User: The target is a grass-family 4a-hydroxytetrahydrobiopterin dehydratase: MEGRTLLRDQAAPSASAPTGRSASQATGDEAAAKVELSKRSCVSCNSKDLQAMSEDSAKTLLEQVAGWEMKNEGGILKLHRAWKVKNFAKGLEFFQLVAAVAEEEGHHPDLHLVGWNNVKIDVWTHSVSGLTDNDFILAAKINELKLGELLSKKKATAQE

The starting minibinder is: MYMRISIVLESDDPERMERRIELVKEFMKSFGADEYRFIDEPDKKRRPVRIVMEFDRFRRFNQ

In silico complex, binder last:
Amino acid sequence: MEGRTLLRDQAAPSASAPTGRSASQATGDEAAAKVELSKRSCVSCNSKDLQAMSEDSAKTLLEQVAGWEMKNEGGILKLHRAWKVKNFAKGLEFFQLVAAVAEEEGHHPDLHLVGWNNVKIDVWTHSVSGLTDNDFILAAKINELKLGELLSKKKATAQE
Amino acid sequence: MYMRISIVLESDDPERMERRIELVKEFMKSFGADEYRFIDEPDKKRRPVRIVMEFDRFRRFNQ
């Protein structure tokens, strides 16, 4: 009875991504990378070429998506952000905007509306049980949504 | 089954709870999501009363 096999995922343990060097383009590329992240398109989540990124790589990319936090749930790294909306209906409208982005990208988050006015979004890549560039691309595109009329002026309820 | 939407409703007023459930149903139909399930609240003594509606099946453009 060996129903519980250890999840020794050989692609996941070697997550030291070899980030290429671009020394002569660092300054221009950093500005372009910020715009490019929100301008990039998500790629297929098939696992043949996709690997969960290391925590260190994720922390570096996290700096490009303001307001998002990294959380670890059961060993799975996820991006998390919370917003406080003006009322319940505005929370539902927020979901409509996010759903449109997710449909266009083919990459979908988990969306939660809690306590009538708290919107919480988790983004992660299921096929690798962790984070990929797609998660950060989606987070960056969500950050570009024009949310001003939906959001309360107060801080989100929780940062976790 | 690409997107999961979870709506958490909290109220100790049964009439308000019923009205919000109906509002959620109507709104989610506009997403093409008229199938949902209630997720059981493990702490039945919790206050305010909590109901969770989960939507993870969407009819995009196909009916």
């Amino acid at each position: 009875m060996e129903g519980r096999t250890l999840l020794r995922d050989q692609a996941a343990p070697s997550a030291s991504a070899p980030t290429g060097r671009s020394a002569s383009q660092a300054t221009g590329d950093e500005a372009a990378a910020k715009v490019e992240l929100s301008k990039r398109s998500c790629v297929s989540c098939n696992s043949k070429d996709l690997q969960a990124m290391s925590e260190d790589s994720a922390k570096t990319l996290l700096e490009q998506v303001a307001g998002w936090e990294m959380k670890n749930e059961g060993g799975i790294l996820k991006l998390h952000r919370a917003w406080k909306v003006k009322n319940f209906a505005k929370g539902l409208e927020f979901f409509q905007l996010v759903a449109a982005v997710a449909e266009e990208e083919g990459h979908h988050p988990d969306l939660h509306l809690v306590g009538w006015n708290n919107v919480k979004i988790d983004v992660w890549t299921h096929s690798v049980s962790g984070l990929t560039d797609n998660d950060f691309i989606l987070a960056a595109k969500i950050n570009e949504l024009k949310l001003g009329e939906l959001l309360s002026k107060k801080k989100a309820t929780a940062q976790e | 089954m690409y997107m999961r939407i979870s709506i958490v409703l909290e109220s100790d007023d049964p009439e308000r709870m019923e009205r919000r459930i109906e509002l959620v149903k109507e709104f989610m139909k506009s997403f093409g999501a008229d199938e949902y399930r209630f997720i059981d609240e493990p702490d039945k003594k919790r206050r305010p009363v909590r109901i969770v509606m989960e939507f993870d099946r969407f009819r995009r453009f196909n009916q």

How does it sit?

Advisor: All structures and binding outcomes here are computed, not measured. The binder's first strand pairs with a target strand, with R4, S6 and V8 making backbone hydrogen bonds to target L111 and L113. Binder M3, I5, I7 and L9 cover a largely hydrophobic surface including target F88, F95 and A99. The binder's helix adds L23, V24, F27 and F31, and its R60 forms a salt bridge with target E103.

Substitutions are always in the binder, and residues numbered above 63 are the target's. Each trial is compared with the incumbent, the best design so far.

User: The first trial is S6T with S30K. S6 pairs with L111 and L113 and touches H112; helical S30 has no lasting contact. Is this a gain-of-binding variant?

Advisor: Yes, it gains predicted binding and becomes the incumbent. T6 keeps serine's contacts, K30 grazes Q96, and the E103 salt bridge passes from R60 to R57. Threonine favors strands and may steady the pairing, though neither substitution is tested alone.

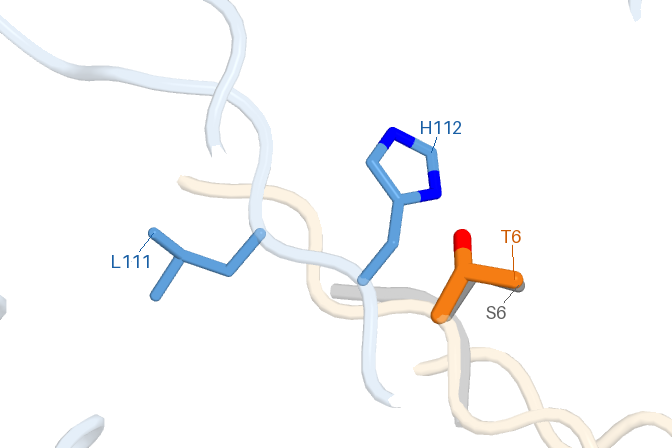
S6T beside target L111 and H112, with the old side chain gray, the new one orange and target residues blue. The close-ups each come from a single predicted structure, whose polar contacts are dashed; some don't hold up in repeat predictions, and the text doesn't count them.

User: Next come S11A in a loop and R37W and D40S in the second strand, all off the interface. Is that an improvement?

Advisor: No, a predicted regression. The new residues make no lasting contact either, but the binder moves and its R20 leaves F88. The cause is presumably indirect.

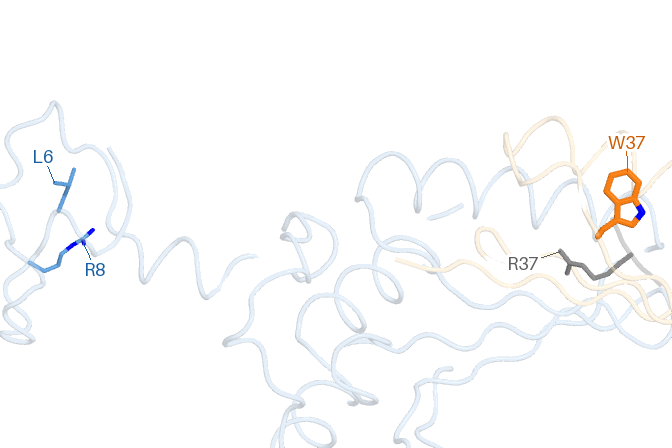
R37W with target L6 and R8.

User: Y2 brushes H108 and H126, R4 pairs with L111, and loop residue A33 lies clear of the target. True or false: Y2G, R4K and A33P weaken binding.

Advisor: False, predicted binding strengthens, and this becomes the incumbent. K4 keeps the backbone bond, G2 skims H108, and P33 stays clear. The binder resettles, with F31 trading A99 for Q96. These contacts don't reveal which substitution helps.

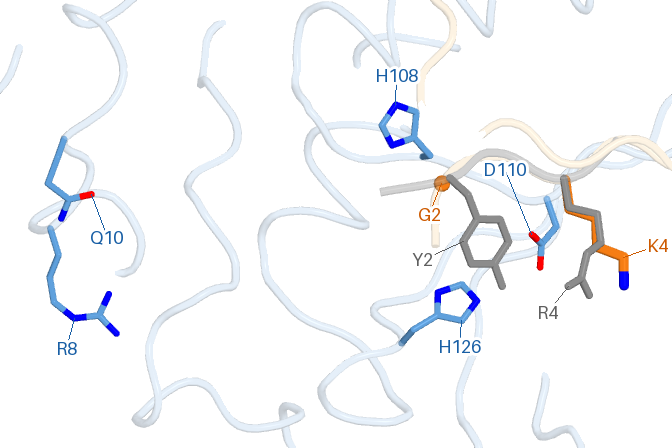
R4K and Y2G near target H108, D110 and H126.

User: K4 pairs with L111; on the helix, R20 lies against F88 and W116, and F27 against L92 and F95. What do K4G, R20G and F27L do to the complex?

Advisor: They weaken it greatly in the prediction. G4 loses the backbone bond, G20 hardly reaches its partners, and L27 exchanges F95 for Q96. Glycine probably loosens both strand and helix while removing contact surface.

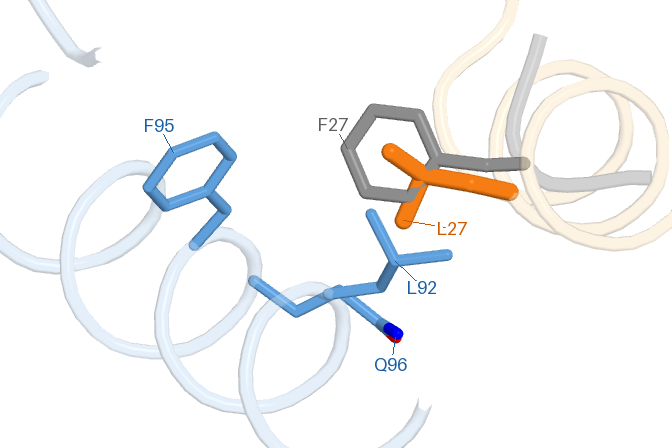
F27L with target L92, F95 and Q96.

User: F31 touches Q96, and loop residue N62 touches E103. Should F31T and N62Q go into affinity maturation?

Advisor: They are optional: predicted binding seems unaffected, so the incumbent stays. T31 only brushes Q96 and Q62 lets go of E103, suggesting that both contacts are dispensable.

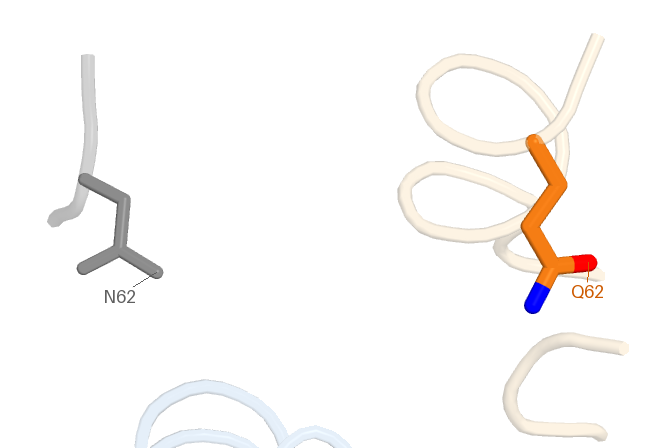
N62Q, with no target residue close enough to draw.

User: L9 on the strand and V24 on the helix both meet F88. Does L9Y with V24Y gain binding?

Advisor: No, the predicted loss is large. Y24 still meets F88, but Y9 contacts G115 instead, and R20 loses W116. The space around F88 may be too tight for these larger rings.

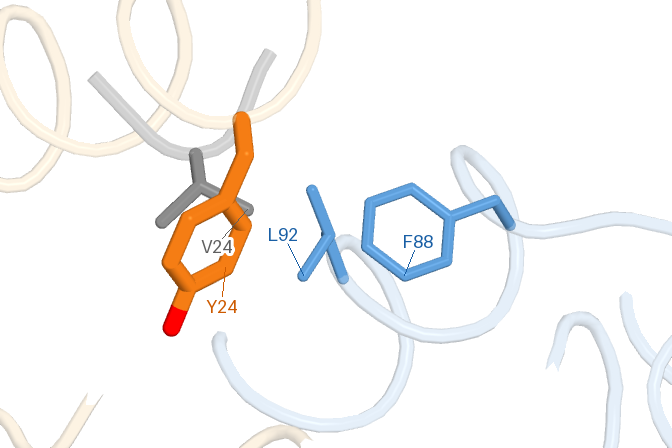
V24Y with target F88 and L92.

User: K4 bonds to L111, I5 rests against F95 and L111, and L23 against F88. Are K4R, I5L and L23Y an improvement?

Advisor: No, a large predicted regression. All three keep their partners, while I7 loses F95. Arginine at 4 already paired with the target in the starting design, so likelier causes are leucine's lower strand preference or tyrosine crowding F88.

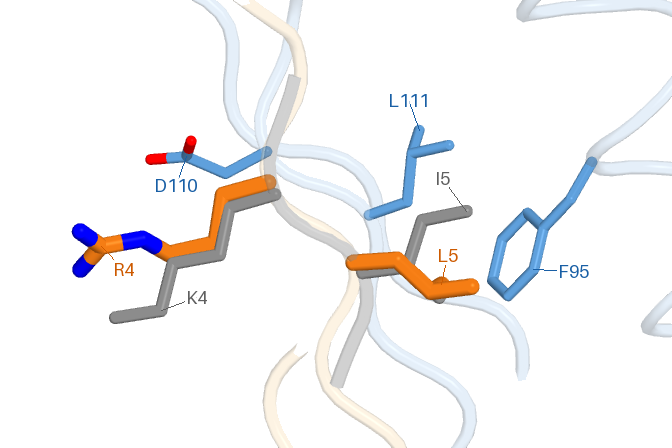
K4R and I5L with target F95, D110 and L111.

User: R20 contacts F88 and W116, L23 contacts F88, and loop residue R57 now has no stable partner. True or false: R20F, L23V and R57F make a weaker binder.

Advisor: True, much weaker by prediction. F20 and V23 retain those partners and F57 finds none, but the binder shifts, separating M3 from P109 and I7 from F95. Reshaping the helix face may disturb how the strand sits.

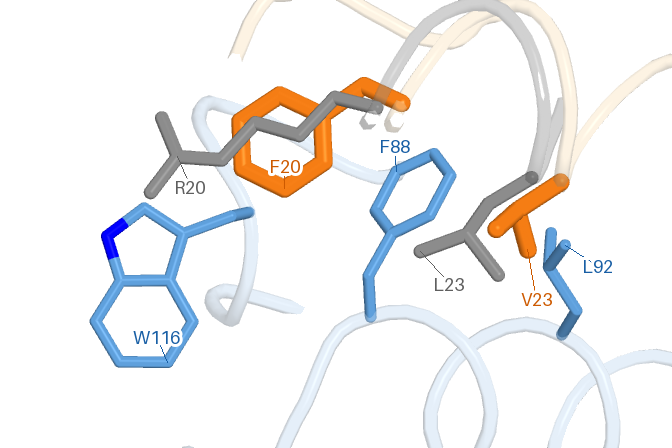
R20F and L23V with target F88, L92 and W116.

User: K30 grazes Q96. Loop residue F58 touches A99 and E103, with a backbone hydrogen bond to E103. What do K30R and F58Y do to the complex's strength?

Advisor: Nothing notable is predicted, and the incumbent stands. Both positions lose contact, but binder R60 and F61 take up E103, perhaps compensating.

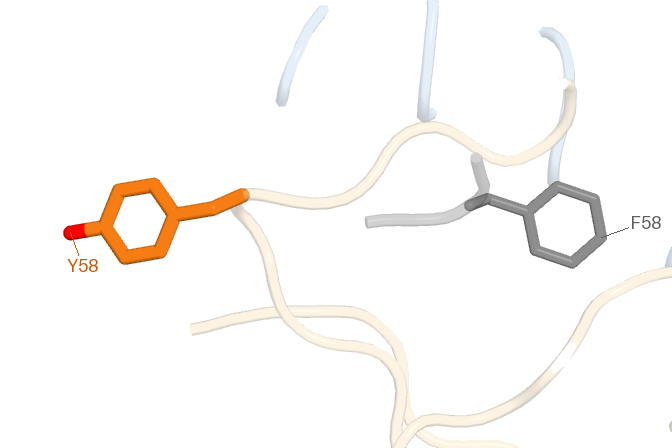
F58Y, with no target residue near enough to show.

User: V24 meets F88, F31 meets Q96, and R57 is free. Should V24P, F31Y and R57E go forward for maturation?

Advisor: No, they seem to undermine predicted binding severely. P24 still touches F88, Y31 adds a hydrogen bond to Q96, and E57 stays free. However, I7 loses F95 and L113, and R20 loses F88. Proline lacks the backbone hydrogen a helix needs, making it the likeliest cause.

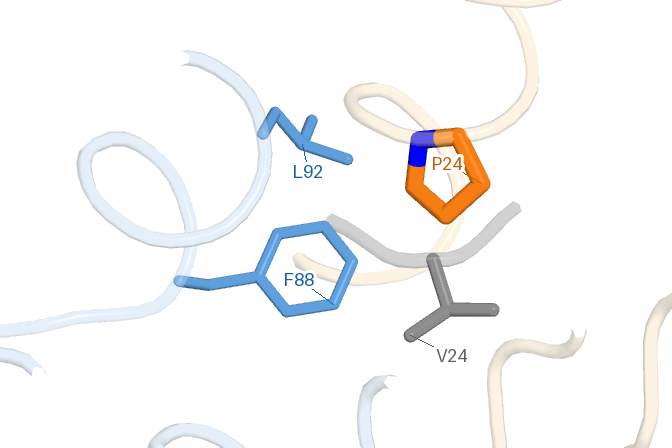
V24P with target F88 and L92.

User: I5 sits against F95 and L111, while V8 pairs with L113 and touches V114. Is I5Y with V8W a gain-of-binding variant?

Advisor: No, it loses predicted binding heavily. Y5 adds A99 and W8 adds a backbone bond to G115, but the binder is displaced and M3 leaves P109 and L111. The added bulk plausibly spoils the fit at the strand's start.

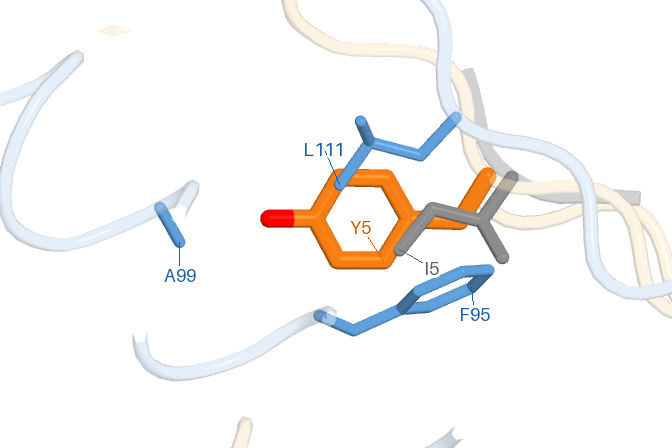
I5Y with target F95, A99 and L111.

User: Helical E18 and loop residue R57 lack target partners, and F58 holds A99 and E103. Do E18R, R57P and F58Y improve binding?

Advisor: No, the model shows a regression. R18 and P57 remain free, and Y58 moves to H108. F58Y was tolerated alongside K30R, so proline may be restricting the loop's ability to adjust, though E18R could also contribute.

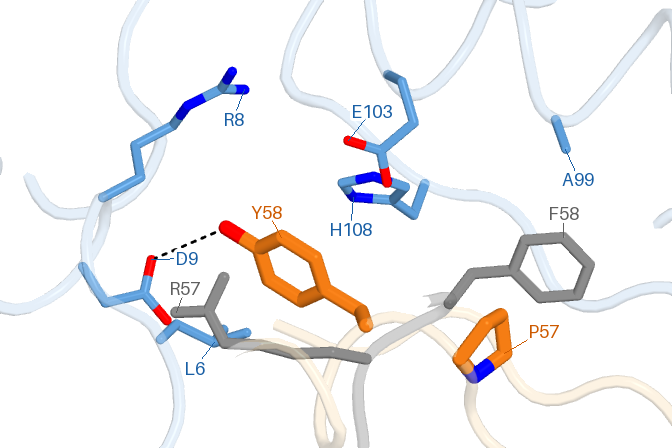
F58Y and R57P with target A99, E103 and H108.

User: M3 touches A99, H108, P109 and L111, and I7 touches F88, F95 and L113. True or false: M3W with I7Y weakens binding.

Advisor: True, and the predicted drop is large. The binder shifts, W3 loses P109 and L111, and Y7 swaps F88 for L92. Rigid rings probably fit these spots less well than aliphatic chains.

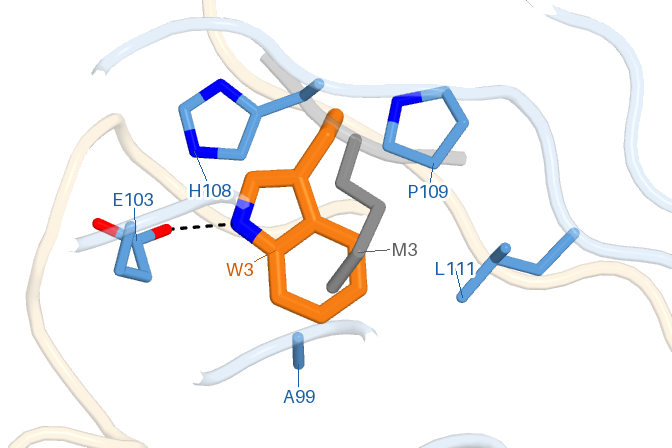
M3W with target A99, H108, P109 and L111.

User: R20 rests on F88 and W116, and F27 on L92 and F95. What do R20N and F27L do to the complex?

Advisor: They weaken it in the model. N20 keeps only F88, and L27 touches only Q96, so both smaller side chains seem to leave hydrophobic surface uncovered. The drop is milder than with the earlier glycines, suggesting that those carried their own cost.

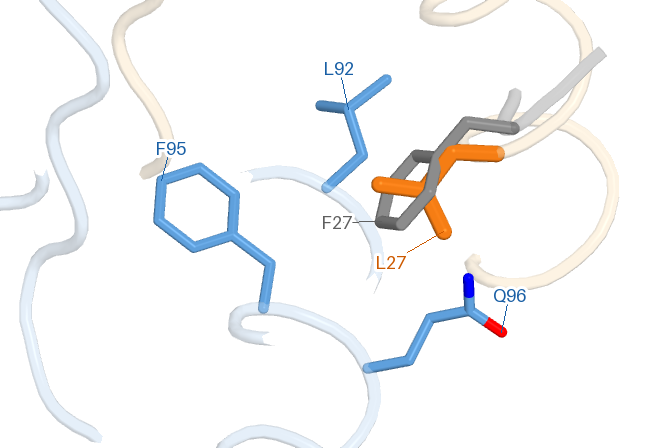
F27L beside target L92, F95 and Q96.

User: I5 contacts F95 and L111, and R20 contacts F88 and W116. Do I5V and R20I belong in affinity maturation?

Advisor: They are optional, with predicted binding about level, so the incumbent remains. Both keep their partners. Binder E10, S11 and R16 gain W116, perhaps offsetting I7's loss of F95 and L113. Valine preserves isoleucine's branched shape, and position 20 apparently need not be charged.

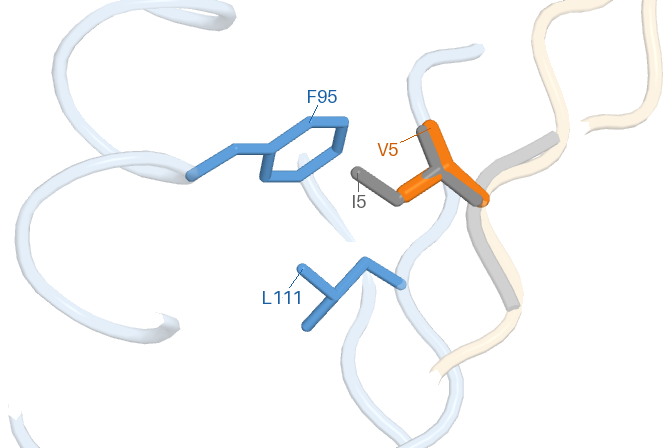
I5V with target F95 and L111.

User: K29 on the helix and E54 on the third strand are both off the interface. Does K29R with E54R gain binding?

Advisor: Yes, it gains predicted binding and becomes the incumbent. Neither arginine holds the target, although binder M1 now reaches H126. The added positive charge might act indirectly, but the contacts offer no clear explanation.

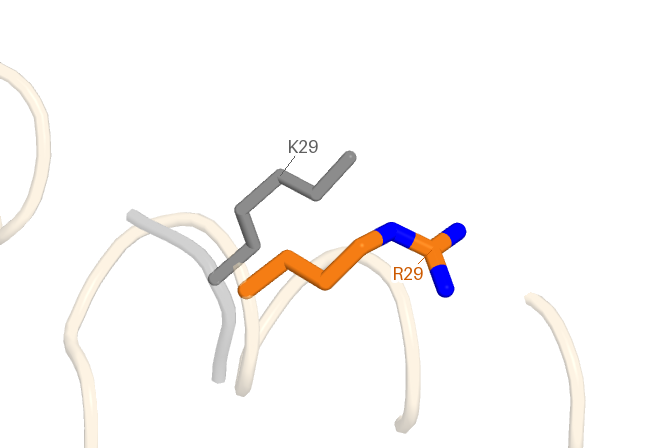
K29R, with no target residue within drawing range.

User: Which design is best overall?

Advisor: That one, carrying Y2G, R4K, S6T, K29R, S30K, A33P and E54R. It is predicted to bind far better than the start, with a confidently modelled interface.

Its sequence is: MGMKITIVLESDDPERMERRIELVKEFMRKFGPDEYRFIDEPDKKRRPVRIVMRFDRFRRFNQ

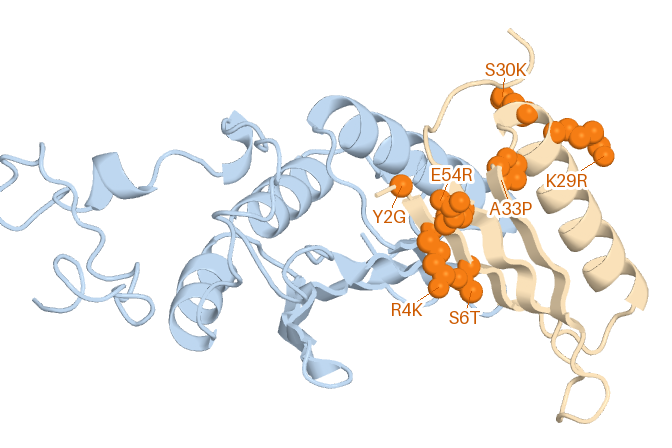
The final complex, with the target pale blue, the binder pale orange and side chains differing from the start as orange spheres.

User: What does this target want from a binder?

Advisor: The predictions favor a strand whose positions 4, 6 and 8 pair with target L111 and L113, with aliphatic side chains covering the adjacent surface: methionine at 3, isoleucine or valine at 5, isoleucine at 7 and leucine at 9. On the helix, they favor L23 and V24 against F88, phenylalanine at 27 against L92, and a side chain at 20 that reaches both F88 and W116. Position 31 and the tail near E103 look more forgiving.

Because substitutions come in groups, individual blame is uncertain. Still, the predictions argue against glycine in the pairing strand or helix, proline within the helix, and new aromatic bulk along that strand or around F88, even when it adds contacts.